# Mutations in a nanobody designed against a thioesterase domain

The target was a thioesterase domain-containing protein from Hyphomicrobiales: MSTHSFPVRIYYEDTDFSGYVYHAAYLKFFERGRTEFLRDLGIHHFKLIEDGVAFAVRKMEIDFLGAAKIDDLLTVETKVAEATPVRLVLDQTIMREETVLTKARVLVVAIKTSGGPVRLPAGLRALLQGES

The starting nanobody, numbered sequentially along its chain, was: QVQLVESGGGLVQAGGSLRLSCAASGLTVSDNTMGWFRQAPGKEREFVAAIFRGGATNYADSVKGRFTISRDNSKNTQYLQMNSLKPEDTAVYYCAATKKNFTIEAEEFDYWGQGTQVTVSS

Predicted complex (target, then binder):
């Protein structure tokens, strides 16, 4: 499976009192990476909602391994670890050049906009796994 | 009343190319998942390719890299470009459509064409 890359520049607003990126900001960088990964596959959140479906993050596991600071240029890498009818697992890393700063494993589920789970269609799973 | 009309089938030598067309009426190809399925004599109908409402595509492993699905919204037509054809590609090819997005299961397609024969000689 191919790895998707998305660049993120660190601005003053991303940092906290320590002078480093506040840990919660990484969640937003991971989200941007996931959204652009899906967009490149032709999967758009607003079109899914028109079909009555949305993706929801059910769980994230995050390891903070190194710090980032203002003006750093980071890369959010996203790849599919698992796509089944009931769940999508994504592995994401945030890197500064070749150095891994933060890792995440993200469990995503499809839900009806009216509430409740919905299965991932086979065609969607194939797209997510790089089969297009 | 939805109609899907396939054309472009025929006899071709192995290694050759054909382009199938499916003209749609009564539905808009860009508002539907459009697909191609095929059925060889004595075999079950199998998935070949789909183009989903957002433009993303999916292919059966047996045709990936050789076949390309596309659509022309101005002509309300979808196409299947078939290159590097093999004798095992010989089948009746069916155009299909459904409002359901991201499906590749024949049972979930609501509208079907009559089929066009593709014969690949060795």
């Amino acid at each position: 499976m191919s790895t998707h890359s998305f660049p993120v520049r660190i601005y003053y607003e991303d940092t906290d009192f320590s002078g480093y990126v506040y840990h919660a900001a990484y969640l937003k960088f991971f989200e941007r990476g996931r959204t652009e990964f899906l967009r490149d596959l032709g999967i758009h959140h607003f079109k899914l909602i028109e079909d009555g479906v949305a993706f929801a993050v059910r769980k994230m596991e995050i390891d903070f391994l190194g710090a980032a600071k203002i003006d750093d240029l980071l890369t959010v890498e996203t790849k599919v670890a698992e796509a089944t009818p009931v769940r999508l697992v994504l592995d994401q890393t945030i890197m500064r050049e070749e150095t891994v700063l933060t890792k995440a494993r993200v469990l995503v589920v499809a839900i009806k906009t009216s509430g409740g789970p919905v299965r991932l269609p086979a065609g969607l799973r194939a797209l997510l796994q790089g089969e297009s | 009343q939805v109609q899907l009309v396939e054309s472009g089938g025929g006899l071709v030598q192995a290694g050759g190319s054909l382009r199938l067309s499916c003209a749609a009426s009564g539905l808009t190809v860009s508002d539907n998942t459009m697909g191609w399925f095929r059925q060889a004599p004595g075999k079950e109908r199998e998935f070949v390719a789909a183009i989903f409402r957002g433009g993303a595509t999916n292919y059966a492993d047996s045709v990936k890299g050789r076949f390309t699905i596309s659509r022309d919204n101005s002509k309300n037509t979808q196409y299947l470009q078939m290159n590097s054809l093999k004798p095992e590609d010989t089948a009746v090819y069916y155009c299909a459509a459904t409002k359901k997005n991201f499906t590749i299961e024949a049972e979930e397609f609501d509208y079907w064409g009559q089929g066009t024969q593709v014969t690949v000689s060795s």

None of these binders was made or assayed, and all structures and binding effects are predictions.

1. The first mutant was Arg53Tyr/Phe102Leu. In CDR2, Arg53 had formed a salt bridge with target Asp51. In CDR3, Phe102 had packed against target Ile43, Pro121, Leu124 and Leu127, with a main-chain hydrogen bond to Gly123. The pair was predicted to weaken binding and was dropped. The complex could not be modelled reliably, and neither mutation could be blamed individually.

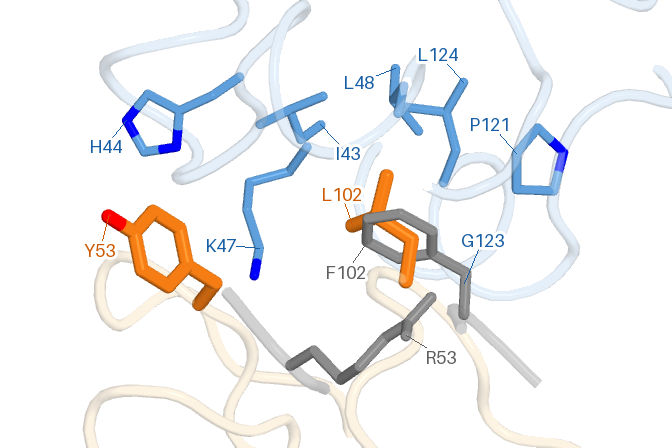
Arg53Tyr/Phe102Leu near target Ile43, His44, Lys47 and Leu124, with old side chains gray, new ones orange and target residues blue. Only one of the repeated predictions is pictured each time, with dashes for its possible hydrogen bonds; the discussion ignores those that don't recur across predictions.

2. Arg53Tyr alone again replaced the salt-bridge partner of target Asp51. Computed binding went up, making this the best design so far. Tyr53 lay against target His44, Phe46 and Lys47, while binder Asn101 gained hydrogen bonds to Lys47 and Asp51. A broad ring apparently suited this surface better than the charge, which cast suspicion on Phe102Leu in the first mutant.

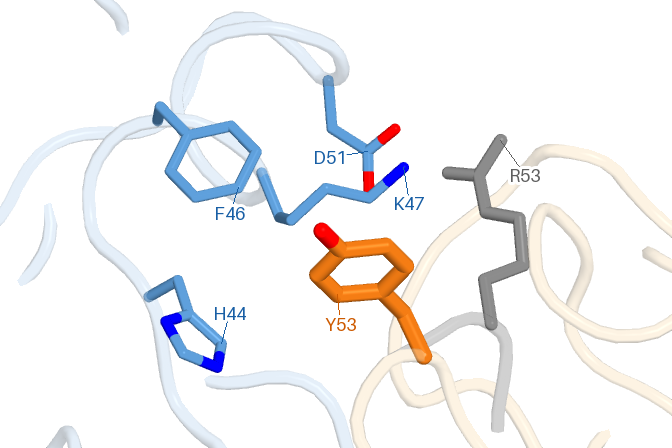
Arg53Tyr with target His44, Phe46, Lys47 and Asp51.

3. Tyr59His/Asn101Asp changed a CDR2 residue resting on target Ser132 and the CDR3 asparagine bonded to target Lys47 and Asp51. This brought a predicted gain, and both mutations were carried forward. His59 hydrogen-bonded to the Ser132 backbone. Asp101 still touched Lys47 and kept its main-chain bond to Asp51, while the backbone of binder Lys99 now bonded to Lys47. An acid near that target lysine may have helped, but the two contributions could not be separated.

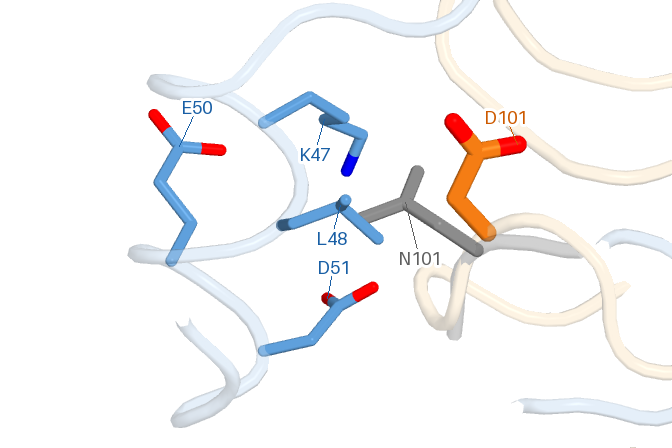
Asn101Asp with target Lys47, Leu48, Glu50 and Asp51.

4. Tyr53Leu put an aliphatic side chain in place of the ring lying on target His44 and Lys47. The mutant was expected to be a weaker binder. Leu53 found no lasting contact, and binder Lys99 and Asp101 lost their hold on target Lys47 and Asp51. The ring probably helped seat CDR3 as well as making its own contacts.

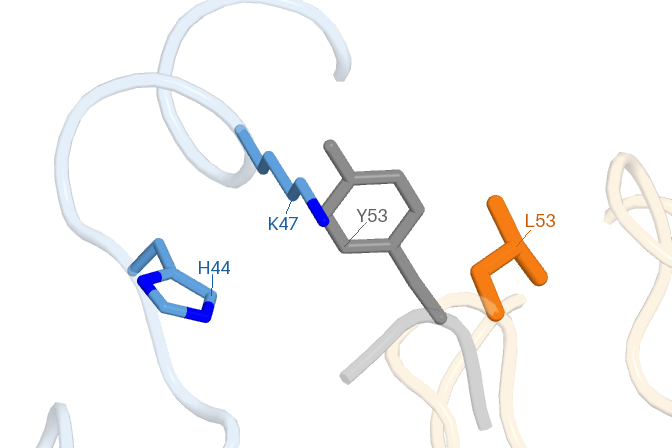
Tyr53Leu with target His44 and Lys47.

5. Lys100Gln removed the charge from a CDR3 residue that only grazed target Asp51. Computed binding fell sharply. Gln100 brushed the same aspartate, and binder Phe102 added a contact with target Leu48, so the contacts did not explain the loss. Longer-range attraction between lysine and aspartate may have mattered.

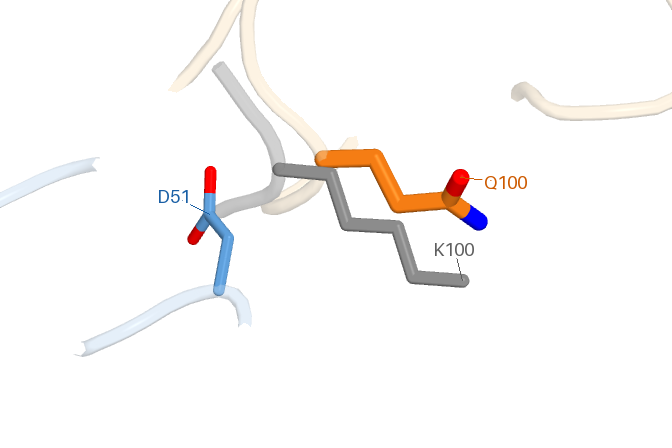
Lys100Gln with target Asp51.

6. Lys99Ala shortened the neighboring lysine, whose backbone bonded to target Lys47. Predicted binding was essentially unchanged, and the lysine was retained. Ala99 made the same bond, suggesting that this position worked through its main chain.

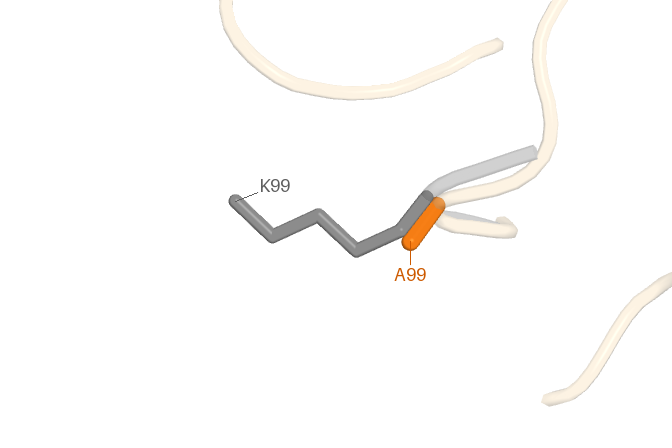
Lys99Ala, with no target residue near enough to show.

7. Lys100Phe/Ile104Thr altered the lysine at the edge of target Asp51 and a CDR3 isoleucine that sat on target Ala122. The result was a predicted loss. Phe100 leaned on Asp51, Thr104 only skimmed Ala122 and Gly123, and binder His59 lost a hydrogen bond to target Ser132. Either the missing charge or the reduced nonpolar contact could have been responsible.

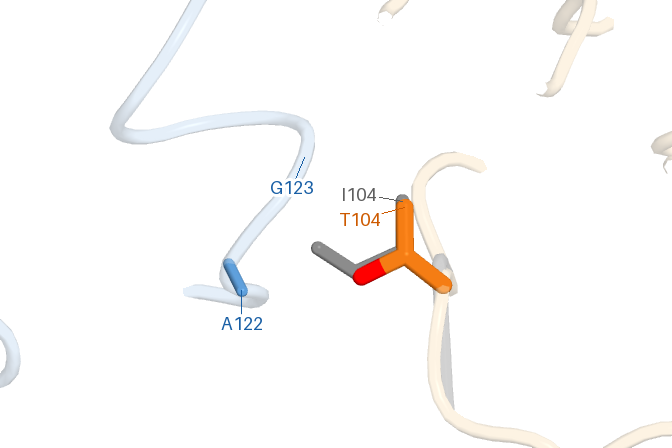
Ile104Thr with target Ala122 and Gly123.

8. Asp101Ala trimmed the side chain lying against target Lys47, at a position whose backbone bonded to target Asp51. The mutant was predicted to bind worse. The Asp51 bond survived, but Lys47 lost both its contact with this residue and its bond to binder Lys99. The aspartate may have helped hold the target lysine beside the loop.

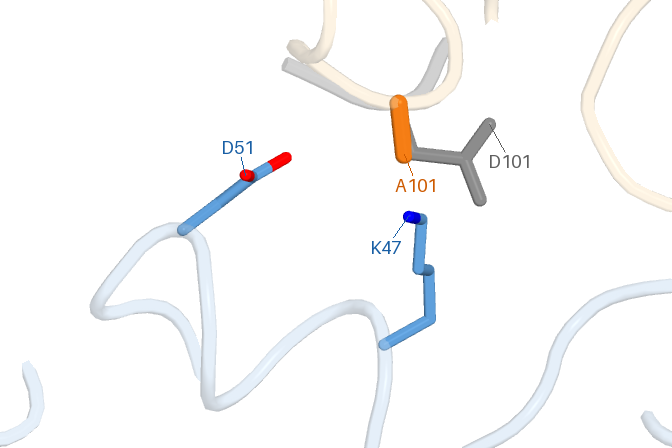
Asp101Ala with target Lys47 and Asp51.

9. Phe102Ile replaced the ring nestled among target Ile43, Gly123, Leu124 and Leu127. It was predicted to weaken binding severely, and no dependable binding mode emerged. Hydrophobicity alone was evidently insufficient, perhaps because a shorter, β-branched side chain could not fill the space occupied by the ring.

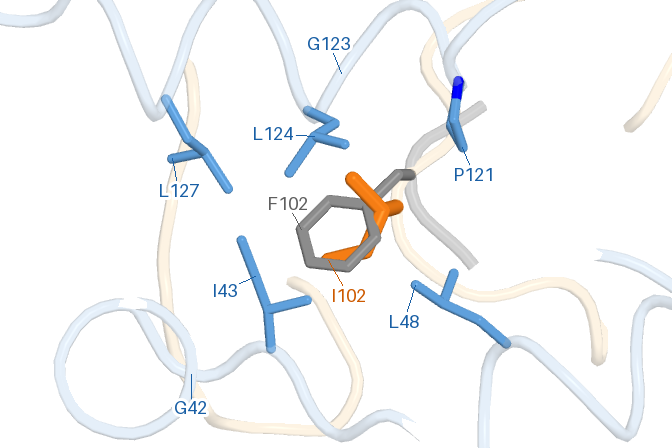
Phe102Ile with target Ile43, Leu48, Gly123, Leu124 and Leu127.

10. Tyr53Gly removed the side chain covering target His44 and Lys47 altogether. Computed binding went down. Gly53 scarcely reached Lys47, and the contacts of binder Lys99 and Asp101 disappeared, as they had with leucine. This again suggested that the tyrosine supported the adjacent CDR3 interactions.

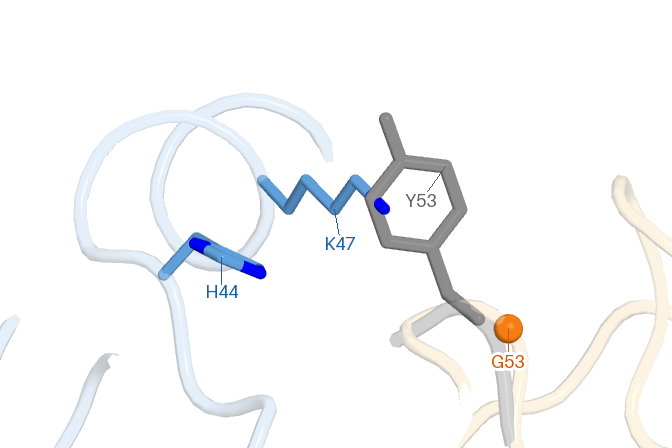
Tyr53Gly with target His44 and Lys47.

11. Thr103Ile changed a CDR3 residue that had no consistent contact with the target. A large predicted gain followed, and this mutant became the best design so far. Ile103 made no stable contact either. Binder Phe102 now reached target Leu48, but it had also done so in several weaker mutants, so the contacts did not account for the gain. The isoleucine might have stabilized the loop's bound conformation.

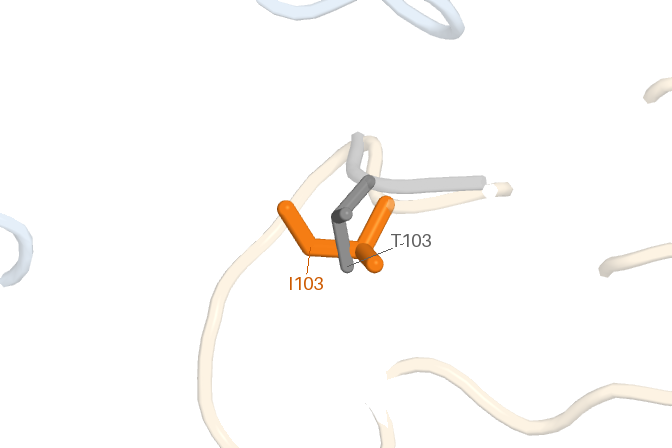
Thr103Ile, with no target residue near enough to show.

12. Phe102Tyr added a hydroxyl to the ring surrounded by target Ile43, Leu48, Gly123, Leu124 and Leu127. The mutant was expected to be a much weaker binder. Yet Tyr102 kept all those contacts and added hydrogen bonds to the backbone of target Gly42 and His44. These bonds may not have repaid the cost of burying a polar group in a snug, largely nonpolar pocket.

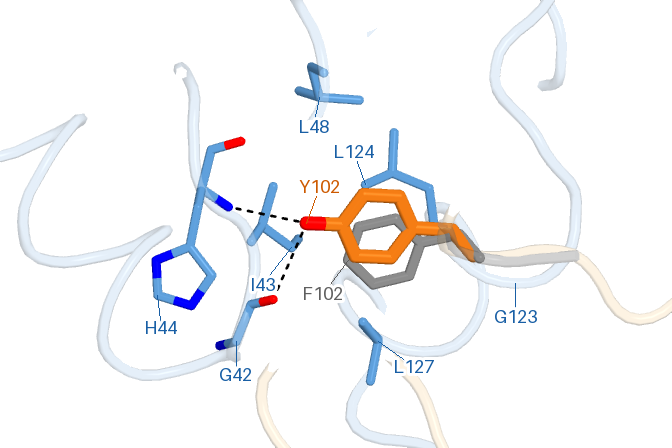
Phe102Tyr with target Gly42, Ile43, His44, Leu48, Leu124 and Leu127.

13. Asn58Phe/Asp101Val made two polar residues hydrophobic. In CDR2, Asn58 had lightly touched target Ala126, Glu131 and Ser132, while Asp101 had engaged target Lys47 and Asp51. Computed binding dropped steeply. Phe58 settled on Ala126 and Glu131, and Val101 added target Leu48, but binder His59 lost all contact with Ser132. That loss or the missing acid may have outweighed the extra packing, though neither mutation was tried alone.

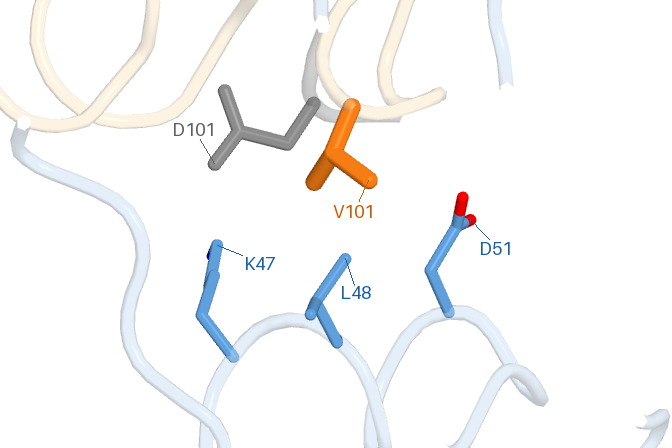
Asp101Val with target Lys47, Leu48 and Asp51.

14. Asp101Gly/Phe102Ile replaced both the aspartate beside target Lys47 and the ring in the hydrophobic pocket. The mutant was predicted to bind far worse and could not be placed on the target with confidence. Phe102Ile had done the same alone in an earlier background, so little could be learned about the glycine.

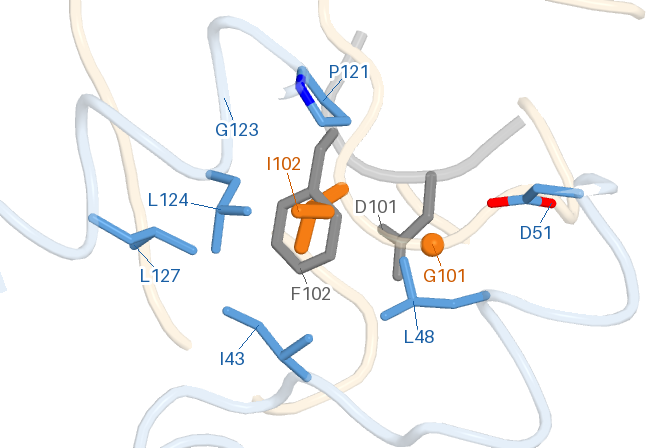
Asp101Gly/Phe102Ile with target Ile43, Leu48, Asp51, Leu124 and Leu127.

15. Phe52Tyr put a hydroxyl on the CDR2 ring resting against target Gly123. This was predicted to weaken binding. Tyr52 hardly touched the glycine, and although binder Asn58 gained a hydrogen bond to the Gly123 backbone, binder His59 let go of target Ser132. The hydroxyl may have shifted how CDR2 sat on the target.

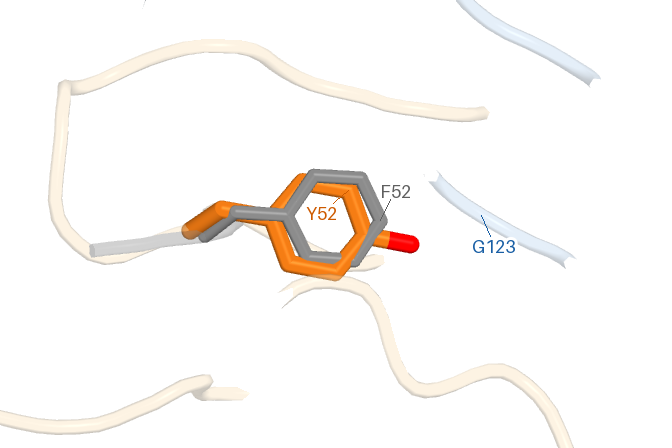
Phe52Tyr with target Gly123.

16. Ala106Glu introduced a charge at a CDR3 position with no regular partner on the target. Computed binding stayed about level, and the mutation was not kept. Glu106 also remained clear of the target, probably facing solvent.

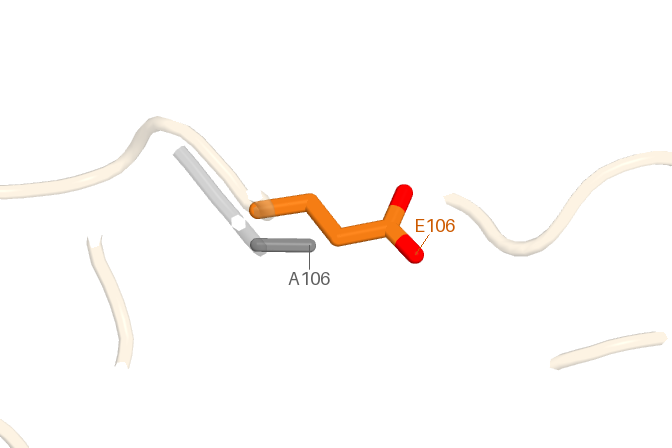
Ala106Glu, with no target residue near enough to show.

17. Asp101Ala was tried again, now alongside Ile103, removing the carboxylate next to target Lys47. Once more there was a predicted loss. This time Ala101 touched Lys47 and kept the main-chain bond to target Asp51, and binder Asp31 and Tyr53 gained hydrogen bonds. However, binder Lys99 again lost its bond to Lys47. The aspartate's value therefore seemed to lie in its charge or its support of the loop, more than in simple packing.

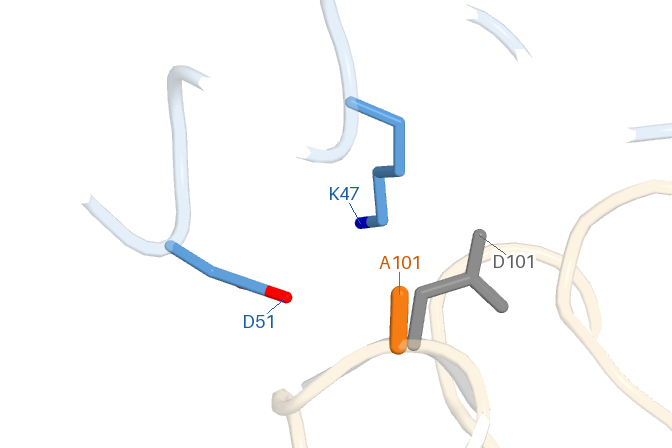
Asp101Ala with target Lys47 and Asp51.

18. Asp101Trp placed a bulky indole where the aspartate had met target Lys47 and Asp51. Computed binding went down substantially, and the modelled complex was too uncertain to assign contacts. Tryptophan was probably too large for the position, besides lacking the charge.

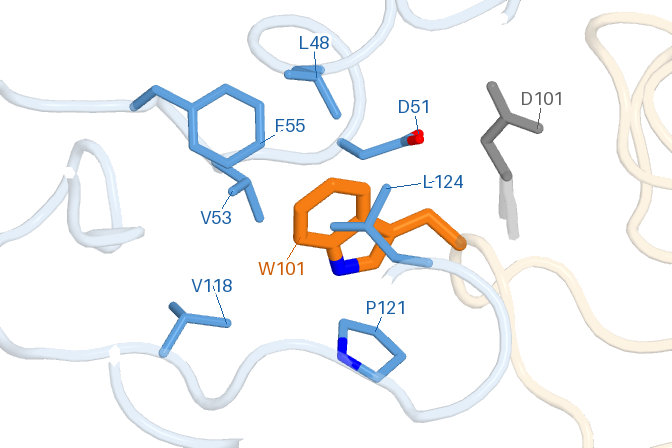
Asp101Trp with target Leu48, Asp51, Val53, Phe55 and Leu124.

The best design overall was mutant 11, carrying Arg53Tyr/Tyr59His/Asn101Asp/Thr103Ile. It was predicted to bind far better than the starting nanobody, although confidence in its modelled interface was only moderate.

Its sequence was: QVQLVESGGGLVQAGGSLRLSCAASGLTVSDNTMGWFRQAPGKEREFVAAIFYGGATNHADSVKGRFTISRDNSKNTQYLQMNSLKPEDTAVYYCAATKKDFIIEAEEFDYWGQGTQVTVSS

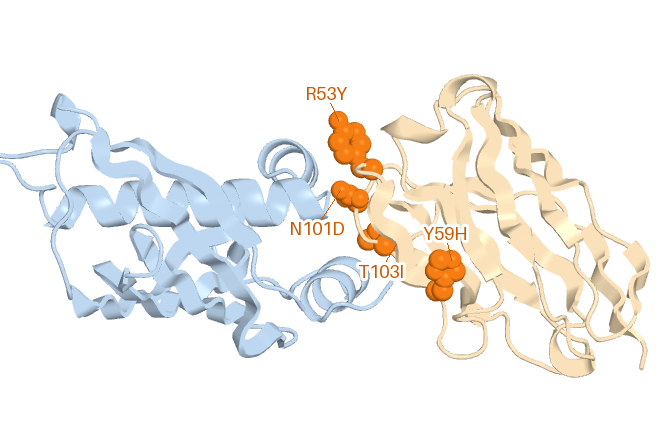
The final complex, with the target pale blue, the binder pale orange and the side chains that differ from the start as orange spheres.

For this target, the predictions favored phenylalanine at binder position 102, set among target Ile43, Leu48, Leu124 and Leu127 and bonded through its backbone to Gly123. Beside it they favored tyrosine at 53 over target His44 and Lys47, aspartate at 101 next to Lys47, and lysine at 100 near target Asp51. Isoleucine at 103 gave the largest predicted gain without a steady contact of its own.

At the periphery, phenylalanine was preferred at binder position 52, against target Gly123. Binder His59 on target Ser132 and binder Ile104 on target Ala122 were also part of the favored design, though their roles were never isolated. Positions 99 and 106 tolerated the substitutions tried.

The predictions argued against isoleucine at 102, an added hydroxyl at 102 or 52, loss of the ring at 53, and uncharged replacements for Lys100 or Asp101. Extra hydrogen bonds or packing did not by themselves ensure better computed binding.